The binder covers a mixed stretch of a bacterial purine-nucleoside phosphorylase. A short, mostly hydrophobic strand runs through the site, flanked by helices that offer both greasy and polar side chains, and by loops with backbone groups available for hydrogen bonding.

The target sequence: MIGISACLTGIACRYDGRSNLVQPLDQLIQQGKAIAFCPEVLGGLTTPREPAEIVGGTAEDVWSGTAKVMTVSGEDVTESFKAGALVALEQAQQAKITVAVLKANSPSCGSQMVYDGTFSGNKIIGSGLTAALFRQNHIQVVDEHTCDFLLE

The starting design, a 72-residue minibinder: GKLRRKRRRIKEIIQNAKVQIKQIIILIKNLIRYIKSGKESKKTIIQYANIIIGFINRLIRYLKYQLKELAQ

Predicted structure:
Amino acid sequence: MIGISACLTGIACRYDGRSNLVQPLDQLIQQGKAIAFCPEVLGGLTTPREPAEIVGGTAEDVWSGTAKVMTVSGEDVTESFKAGALVALEQAQQAKITVAVLKANSPSCGSQMVYDGTFSGNKIIGSGLTAALFRQNHIQVVDEHTCDFLLE
Amino acid sequence: GKLRRKRRRIKEIIQNAKVQIKQIIILIKNLIRYIKSGKESKKTIIQYANIIIGFINRLIRYLKYQLKELAQ
């Protein structure tokens, strides 16, 4: 079973209230080969919502308690992001998901890059909270730019 | 043989549907919380409800596809 970030299937659950439909990924949902989820919305965050970035470290540092997820206005949303990632992991394990296509660059779902915590548009190498949690639990994480091998 | 494979397939479909239903229930509980809090705009509440409808439609499409495959 494949997991897919819901915004990549046309659900408007991004922080800005938009989707990012990738037609071949939505076709996997239609065929029953994939299940869609949105960790941030599962964690109780609204759409639209303020942009958020990981501040003070890596996603792993957030899980260990030494870094945070903050909104641009300075609201601490760490517990919402953690709760959403844990719910997503439970759903993935129950569905026997072994690979997930997560939305690139997100503080929750980023597979390779995240924003640097300065709210300046700068990206650094790193993963989101959900991506890091999934990898620790033996779920492969890719994004919409690296998922072609799933679309044969 | 064939009956055993069909029963296994039905169990898999039910388990996957349960996962999707559990997710929808979580989203509905979140929506109720937002309405009761009074902190979210009407536009945000409606957008969240449309997300829930999106997941419900995904579940319906999944079930229709799987029932069609079982009938073959």

Two binder helices make the interface. On the first, Q23, I26 and L27 gather around the target's L42, while Y34 reaches the target loop from G44 to T46. On the second, I51 and F55 lie against the target's I11 and its neighbors, and R58, R61, Y62 and Y65 follow the target from D26 to G32.

Every structure and every change in binding described here is a computed prediction, not a measurement. Each design makes one or more swaps in the best sequence so far, the incumbent, and is judged against it.

Introducing Q23M+E40K+Q47L+I51F into the binder sharply decreases its predicted affinity. In the starting design, the binder's Q23 and Q47 hydrogen-bond to the target backbone at A36 and A12, its I51 nestles among the target's I11, A12, C13 and T47, and its loop residue E40 grazes target T46. Methionine and leucine cannot make those hydrogen bonds, and phenylalanine needs more room than isoleucine. But the variant cannot be placed reliably on the target, so its contacts are unknown and no single swap can be blamed.

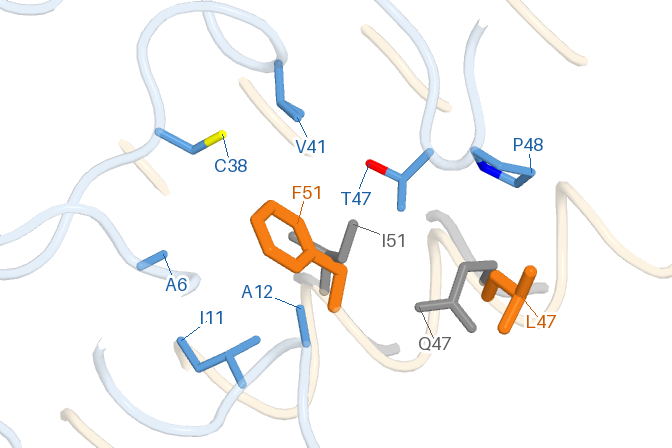
I51F and Q47L near target I11, A12, V41 and T47, with old side chains in gray, new ones in orange and target residues in blue. The close-ups each come from a single predicted structure, whose polar contacts are dashed; the description keeps to bonds found in a majority of the models.

R58I on the binder sends predicted binding up. On the second helix, the arginine hydrogen-bonds to the target's T9, forms a salt bridge with its D26 and leans on its I11 and I29. Isoleucine keeps only the contact with I11. Polar contacts have to repay the cost of stripping water from a charged group, and arginine may not earn that back beside these hydrophobic residues. R58I joins the incumbent.

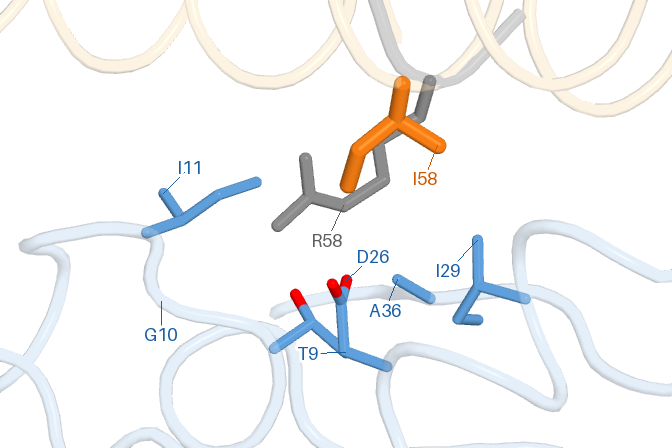
R58I among target T9, I11, D26 and I29.

After I26S, the binder is expected to hold the target more loosely than the incumbent does. Isoleucine on the first helix rests against target L42, which serine hardly reaches, and the binder's Q23 loses touch with L42 as well. New contacts elsewhere, including a hydrogen bond from binder N30 to the L42 backbone, do not compensate. That leucine seems to want hydrophobic cover, and I26 stays.

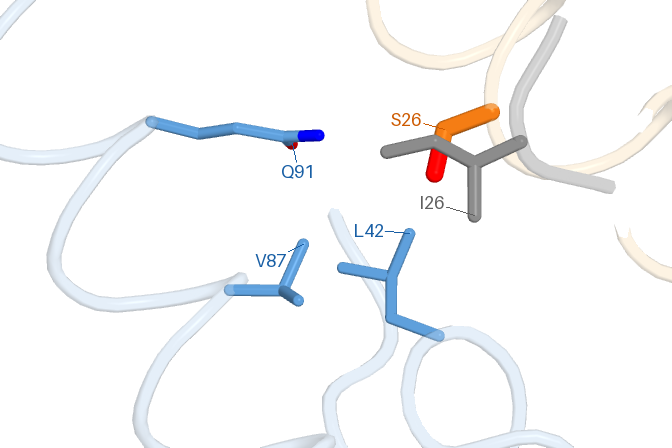
I26S beside target L42, V87 and Q91.

As for Y62N, this binder is predicted to bind much like the incumbent. The tyrosine, late in the second helix, lies against target G32. Asparagine gives that up for a hydrogen bond to the backbone of target I29. It looks like an even trade, and the swap is not kept.

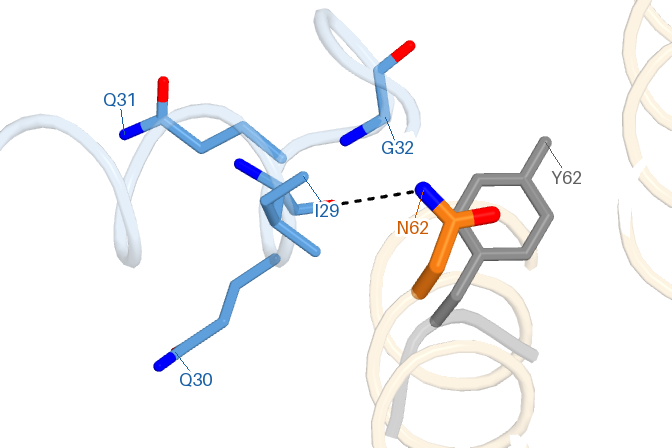
Y62N next to target I29, Q30, Q31 and G32.

With Y48N installed, the design is predicted to be a superior binder. Tyrosine at this second-helix position touches target V41 and hydrogen-bonds to its backbone, whereas asparagine makes the same kinds of contact with target T47. Nearby, binder N30 settles against target G44, and binder Y34 loses its hydrogen bond there. The gain could come from the new bond or simply from taking a bulky ring away from the target loop. Y48N is carried forward.

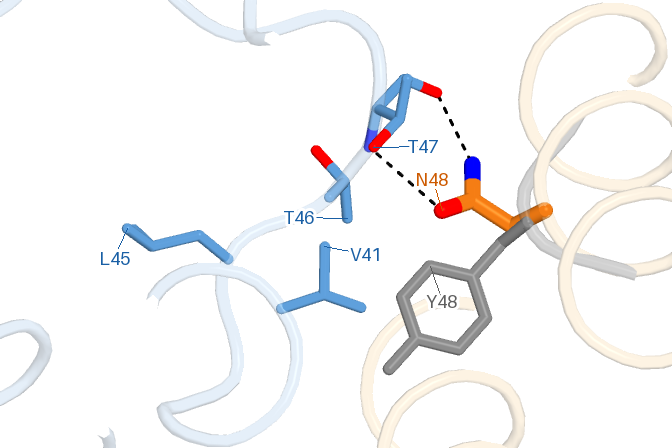
Y48N with target V41, L45, T46 and T47.

Looking at Y62Q, the computed binding verdict is favorable. Glutamine preserves the tyrosine's contact with target G32 and adds hydrogen bonds to the target backbone at I29 and A34. It has the same amide as asparagine on a chain one carbon longer, and that reach probably lets it meet partners the shorter residue misses. The incumbent now carries R58I+Y48N+Y62Q.

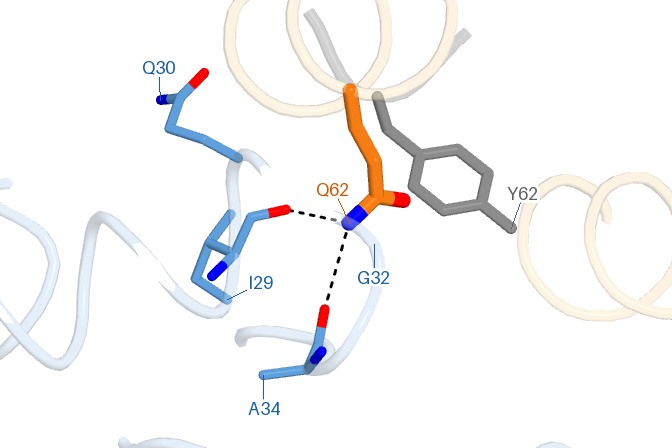
Y62Q with target I29, Q30, G32 and A34.

Introducing E40K leaves the binder's predicted affinity essentially unchanged. The glutamate, in the loop between the helices, rests on target T46, while lysine finds no lasting partner. Binder N48 picks up T46 and binder N30 meets target G44, as binder Y34 lets go of target G44 and L45. With a charge reversal tolerated, position 40 appears to contribute little. The incumbent keeps E40.

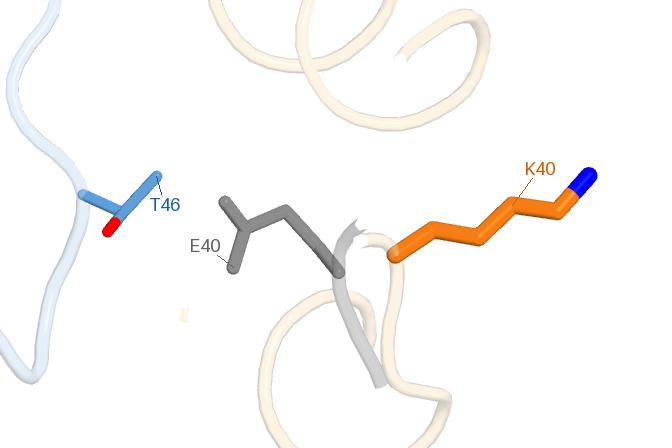
E40K beside target T46.

Y34F on the binder leaves modelled binding flat. Removing the hydroxyl from this first-helix residue removes its hydrogen bonds to the target backbone at G44 and L45, but the ring still lies on target G44 and T46. Those bonds may be worth little more than the ones the same groups would make with water. The tyrosine remains.

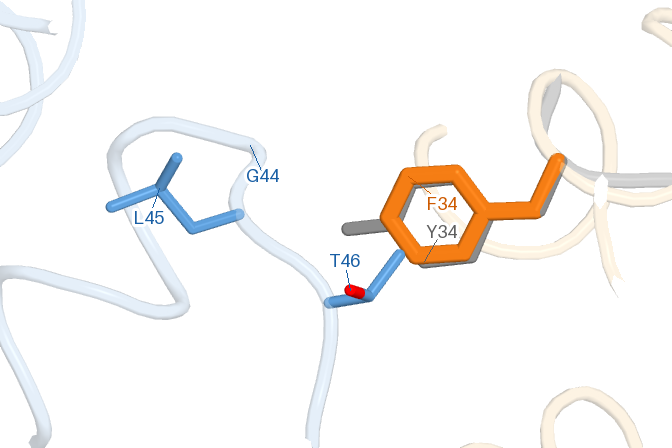
Y34F at the target loop of G44, L45 and T46.

After N16M+L27F+N48R+I51L, the binder's predicted grip is far looser than the incumbent's. The first-helix swaps keep their partners, target I35 for position 16 and target V41 and L42 for position 27. On the second helix, R48 trades the hydrogen bond to target T47 for contact with T46, and L51 leaves target I11 and A12 while gaining V41. The binder's F55 also parts from target F37. Bigger or differently branched side chains may unsettle the central packing, though the four swaps cannot be separated. All are discarded.

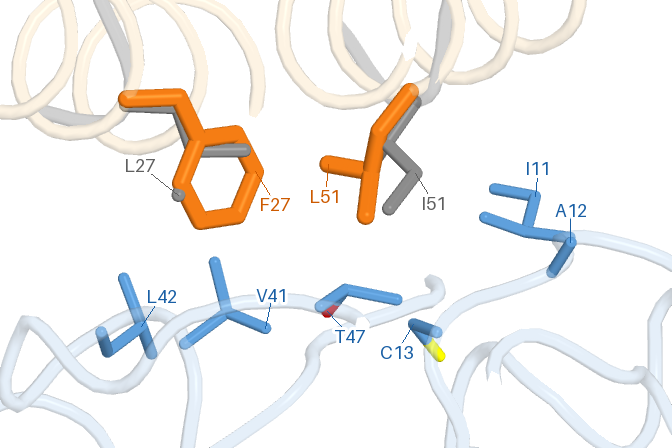
I51L and L27F among target I11, A12, C13, V41, L42 and T47.

In the case of Q20R, the binder is predicted to bind more loosely. Glutamine and arginine both sit against target I35 from the first helix, and binder Q23 even gains a hydrogen bond to target Q91. The contacts do not explain the loss. Q20 stays.

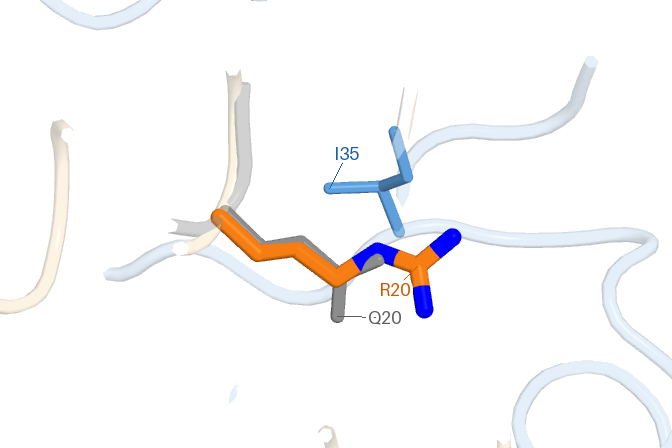
Q20R beside target I35.

With Y65A installed, the design is expected to be an inferior binder. Near the end of the second helix, tyrosine lies across the target's Q30 and Q31, whereas alanine only brushes Q30. The lost coverage is the likely cost, suggesting that even this outlying position contributes. The incumbent stands.

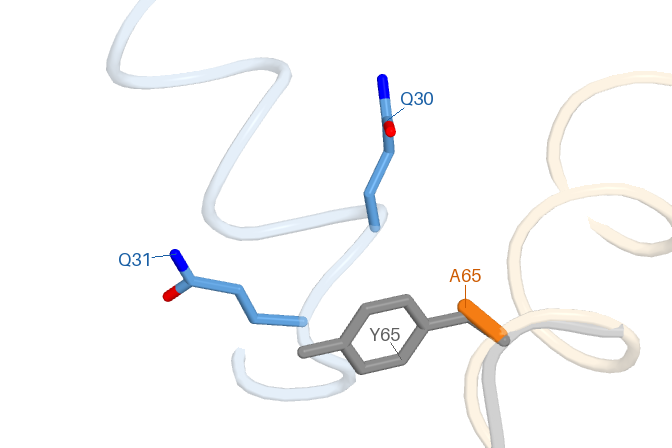
Y65A opposite target Q30 and Q31.

For N48G, the verdict on predicted binding is neutral. Glycine loses the asparagine's hydrogen bond and packing with target T47 and makes no stable contact of its own. Binder neighbors step in: T44 touches target T46, and Q47 meets target T47 and bonds to the backbone of target A12. Since having no side chain does about as well as asparagine, the earlier gain here may owe more to losing tyrosine than to the new bond. N48 is retained.

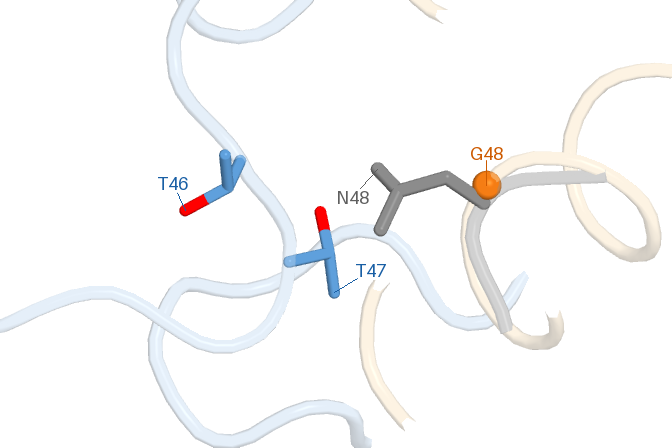
N48G next to target T46 and T47.

Introducing Q23R+Y34Q+Q47L+Y65T greatly lowers the binder's computed affinity. R23 keeps the hydrogen bond to the backbone of target A36 but exchanges contact with target F37 for Q91. Q34 retains only T46 of the target loop, L47 is as marginal as the glutamine it replaces, and T65 just skims target Q30. The loss at 65 echoes the alanine result, and a charge beside target L42 may add to it, but the shares are unknown. None of these swaps is kept.

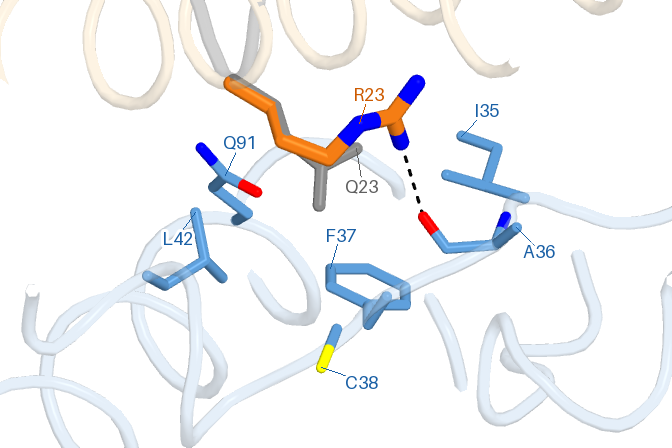
Q23R among target A36, F37, L42 and Q91.

Y65F on the binder keeps predicted binding level with the incumbent. Phenylalanine covers target Q30 and Q31 just as tyrosine does. Read alongside alanine, this suggests that the ring does the work and the hydroxyl is optional. With nothing gained, Y65 remains.

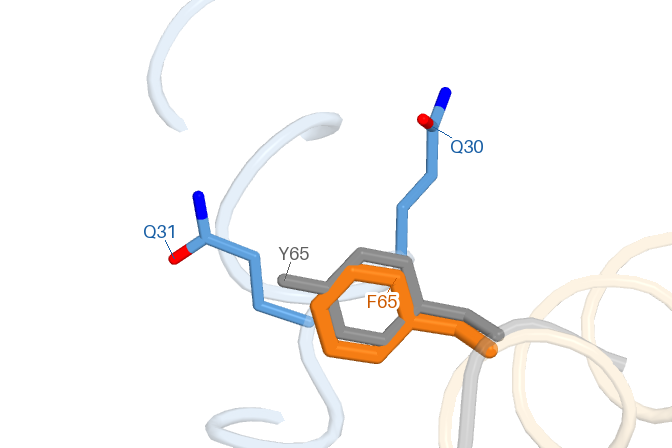
Y65F opposite target Q30 and Q31.

After V19G+I26E+R33L+G54W, the binder is modelled as holding on far more loosely. Its V19 fits against target I35, Q91, Q94 and A95, while glycine offers only a backbone hydrogen bond to Q91. E26 puts a charge against target L42, L33 loses the arginine's hydrogen bond to target G44, and W54 presses on target G10 and I11 where glycine scarcely reaches. Binder Y34 also loses its bonds to the target loop. Lost hydrophobic contact, a less stable helix and crowding are all plausible causes, and the set is dropped.

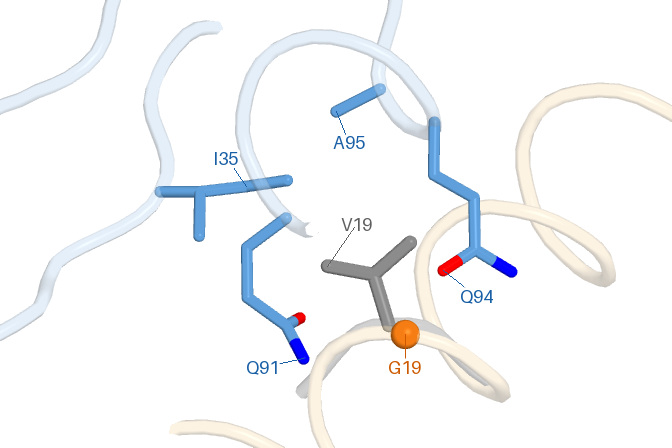
V19G facing target I35, Q91, Q94 and A95.

As for N16I+K22Q+R33K+I58Q, this binder is predicted to bind more tightly. On the first helix, position 16 moves from target I35 to the nonpolar M1 and A95, while Q22 and K33 give up hydrogen bonds to target Q94 and G44, respectively. On the second, Q58 keeps target I29, leaves I11 and hydrogen-bonds to T9, and binder I51 also slips off I11. The gain may come from hydrophobic contact at 16, or from reaching T9 without arginine's charge, but no design isolates either. All four swaps enter the incumbent.

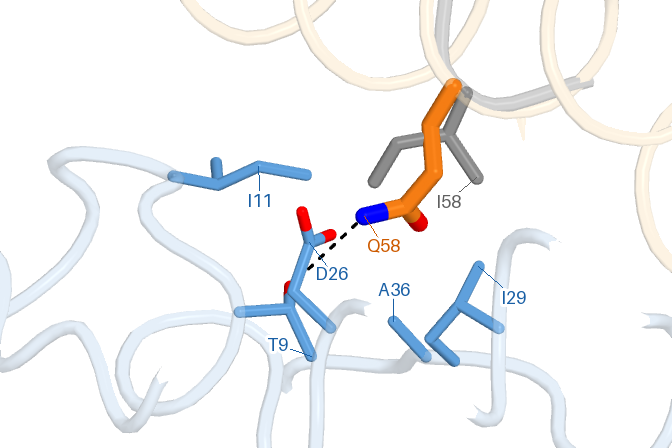
I58Q among target T9, I11, D26 and I29.

With Y34H installed, the design is predicted to be an equivalent binder. Histidine keeps the hydrogen bond to the backbone of target G44 and the contact with T46, but loses the bond to L45. Binder N30 adds contacts with target L42 and G44, and binder N48 with T46, which perhaps makes up for the smaller ring. The swap is not adopted.

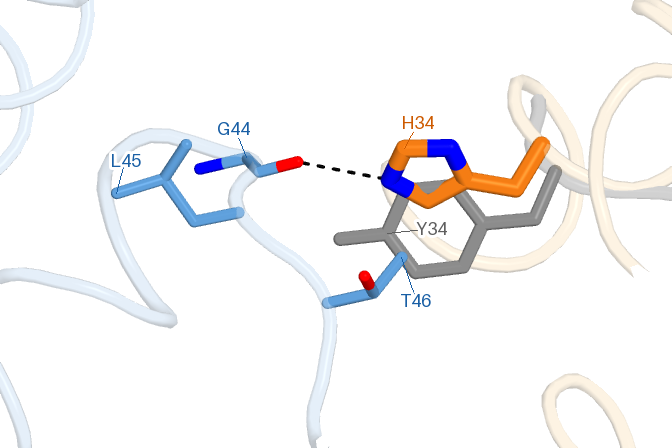
Y34H at target G44, L45 and T46.

The best design overall is therefore the starting binder with N16I+K22Q+R33K+Y48N+R58Q+Y62Q. It is predicted to bind far better than the start, and its interface is modelled with confidence.

Its sequence: GKLRRKRRRIKEIIQIAKVQIQQIIILIKNLIKYIKSGKESKKTIIQNANIIIGFINQLIRQLKYQLKELAQ

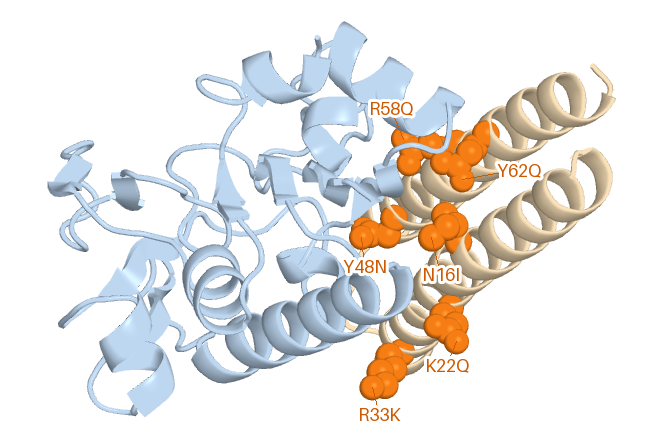
The whole final complex, with the target in pale blue, the binder in pale orange and side chains that differ from the start as orange spheres.

The predictions favor a binder with a well-fitted hydrophobic center. Binder I26 and L27 cover target L42, V19 meets target A95, I51 sits against target A12, C13 and T47, and F55 lies among target A6, I11, A36 and F37. Only I26 is tested alone, so support for the others comes from their contacts or from combined swaps. The same caution applies to the hydrogen bonds from binder Q23 and N30 to the target backbone, and to the salt bridge from binder R61 to target D26.

Around that center, the predictions favor uncharged binder side chains of suitable length: glutamine at 62 to reach the target backbone, something small such as asparagine or glycine at 48, and isoleucine over arginine at 58. Glutamine at 58 and isoleucine at 16 also do well as part of a group. Position 65 prefers an aromatic ring, position 34 accepts tyrosine, phenylalanine or histidine, and position 40 takes either charge. The predictions argue against shrinking the side chains at 26 or 65, putting arginine at 20, and making several drastic changes in shape or polarity across the center. They also give little reason to chase hydrogen bonds for their own sake, since this binder can lose some with no expected cost in affinity.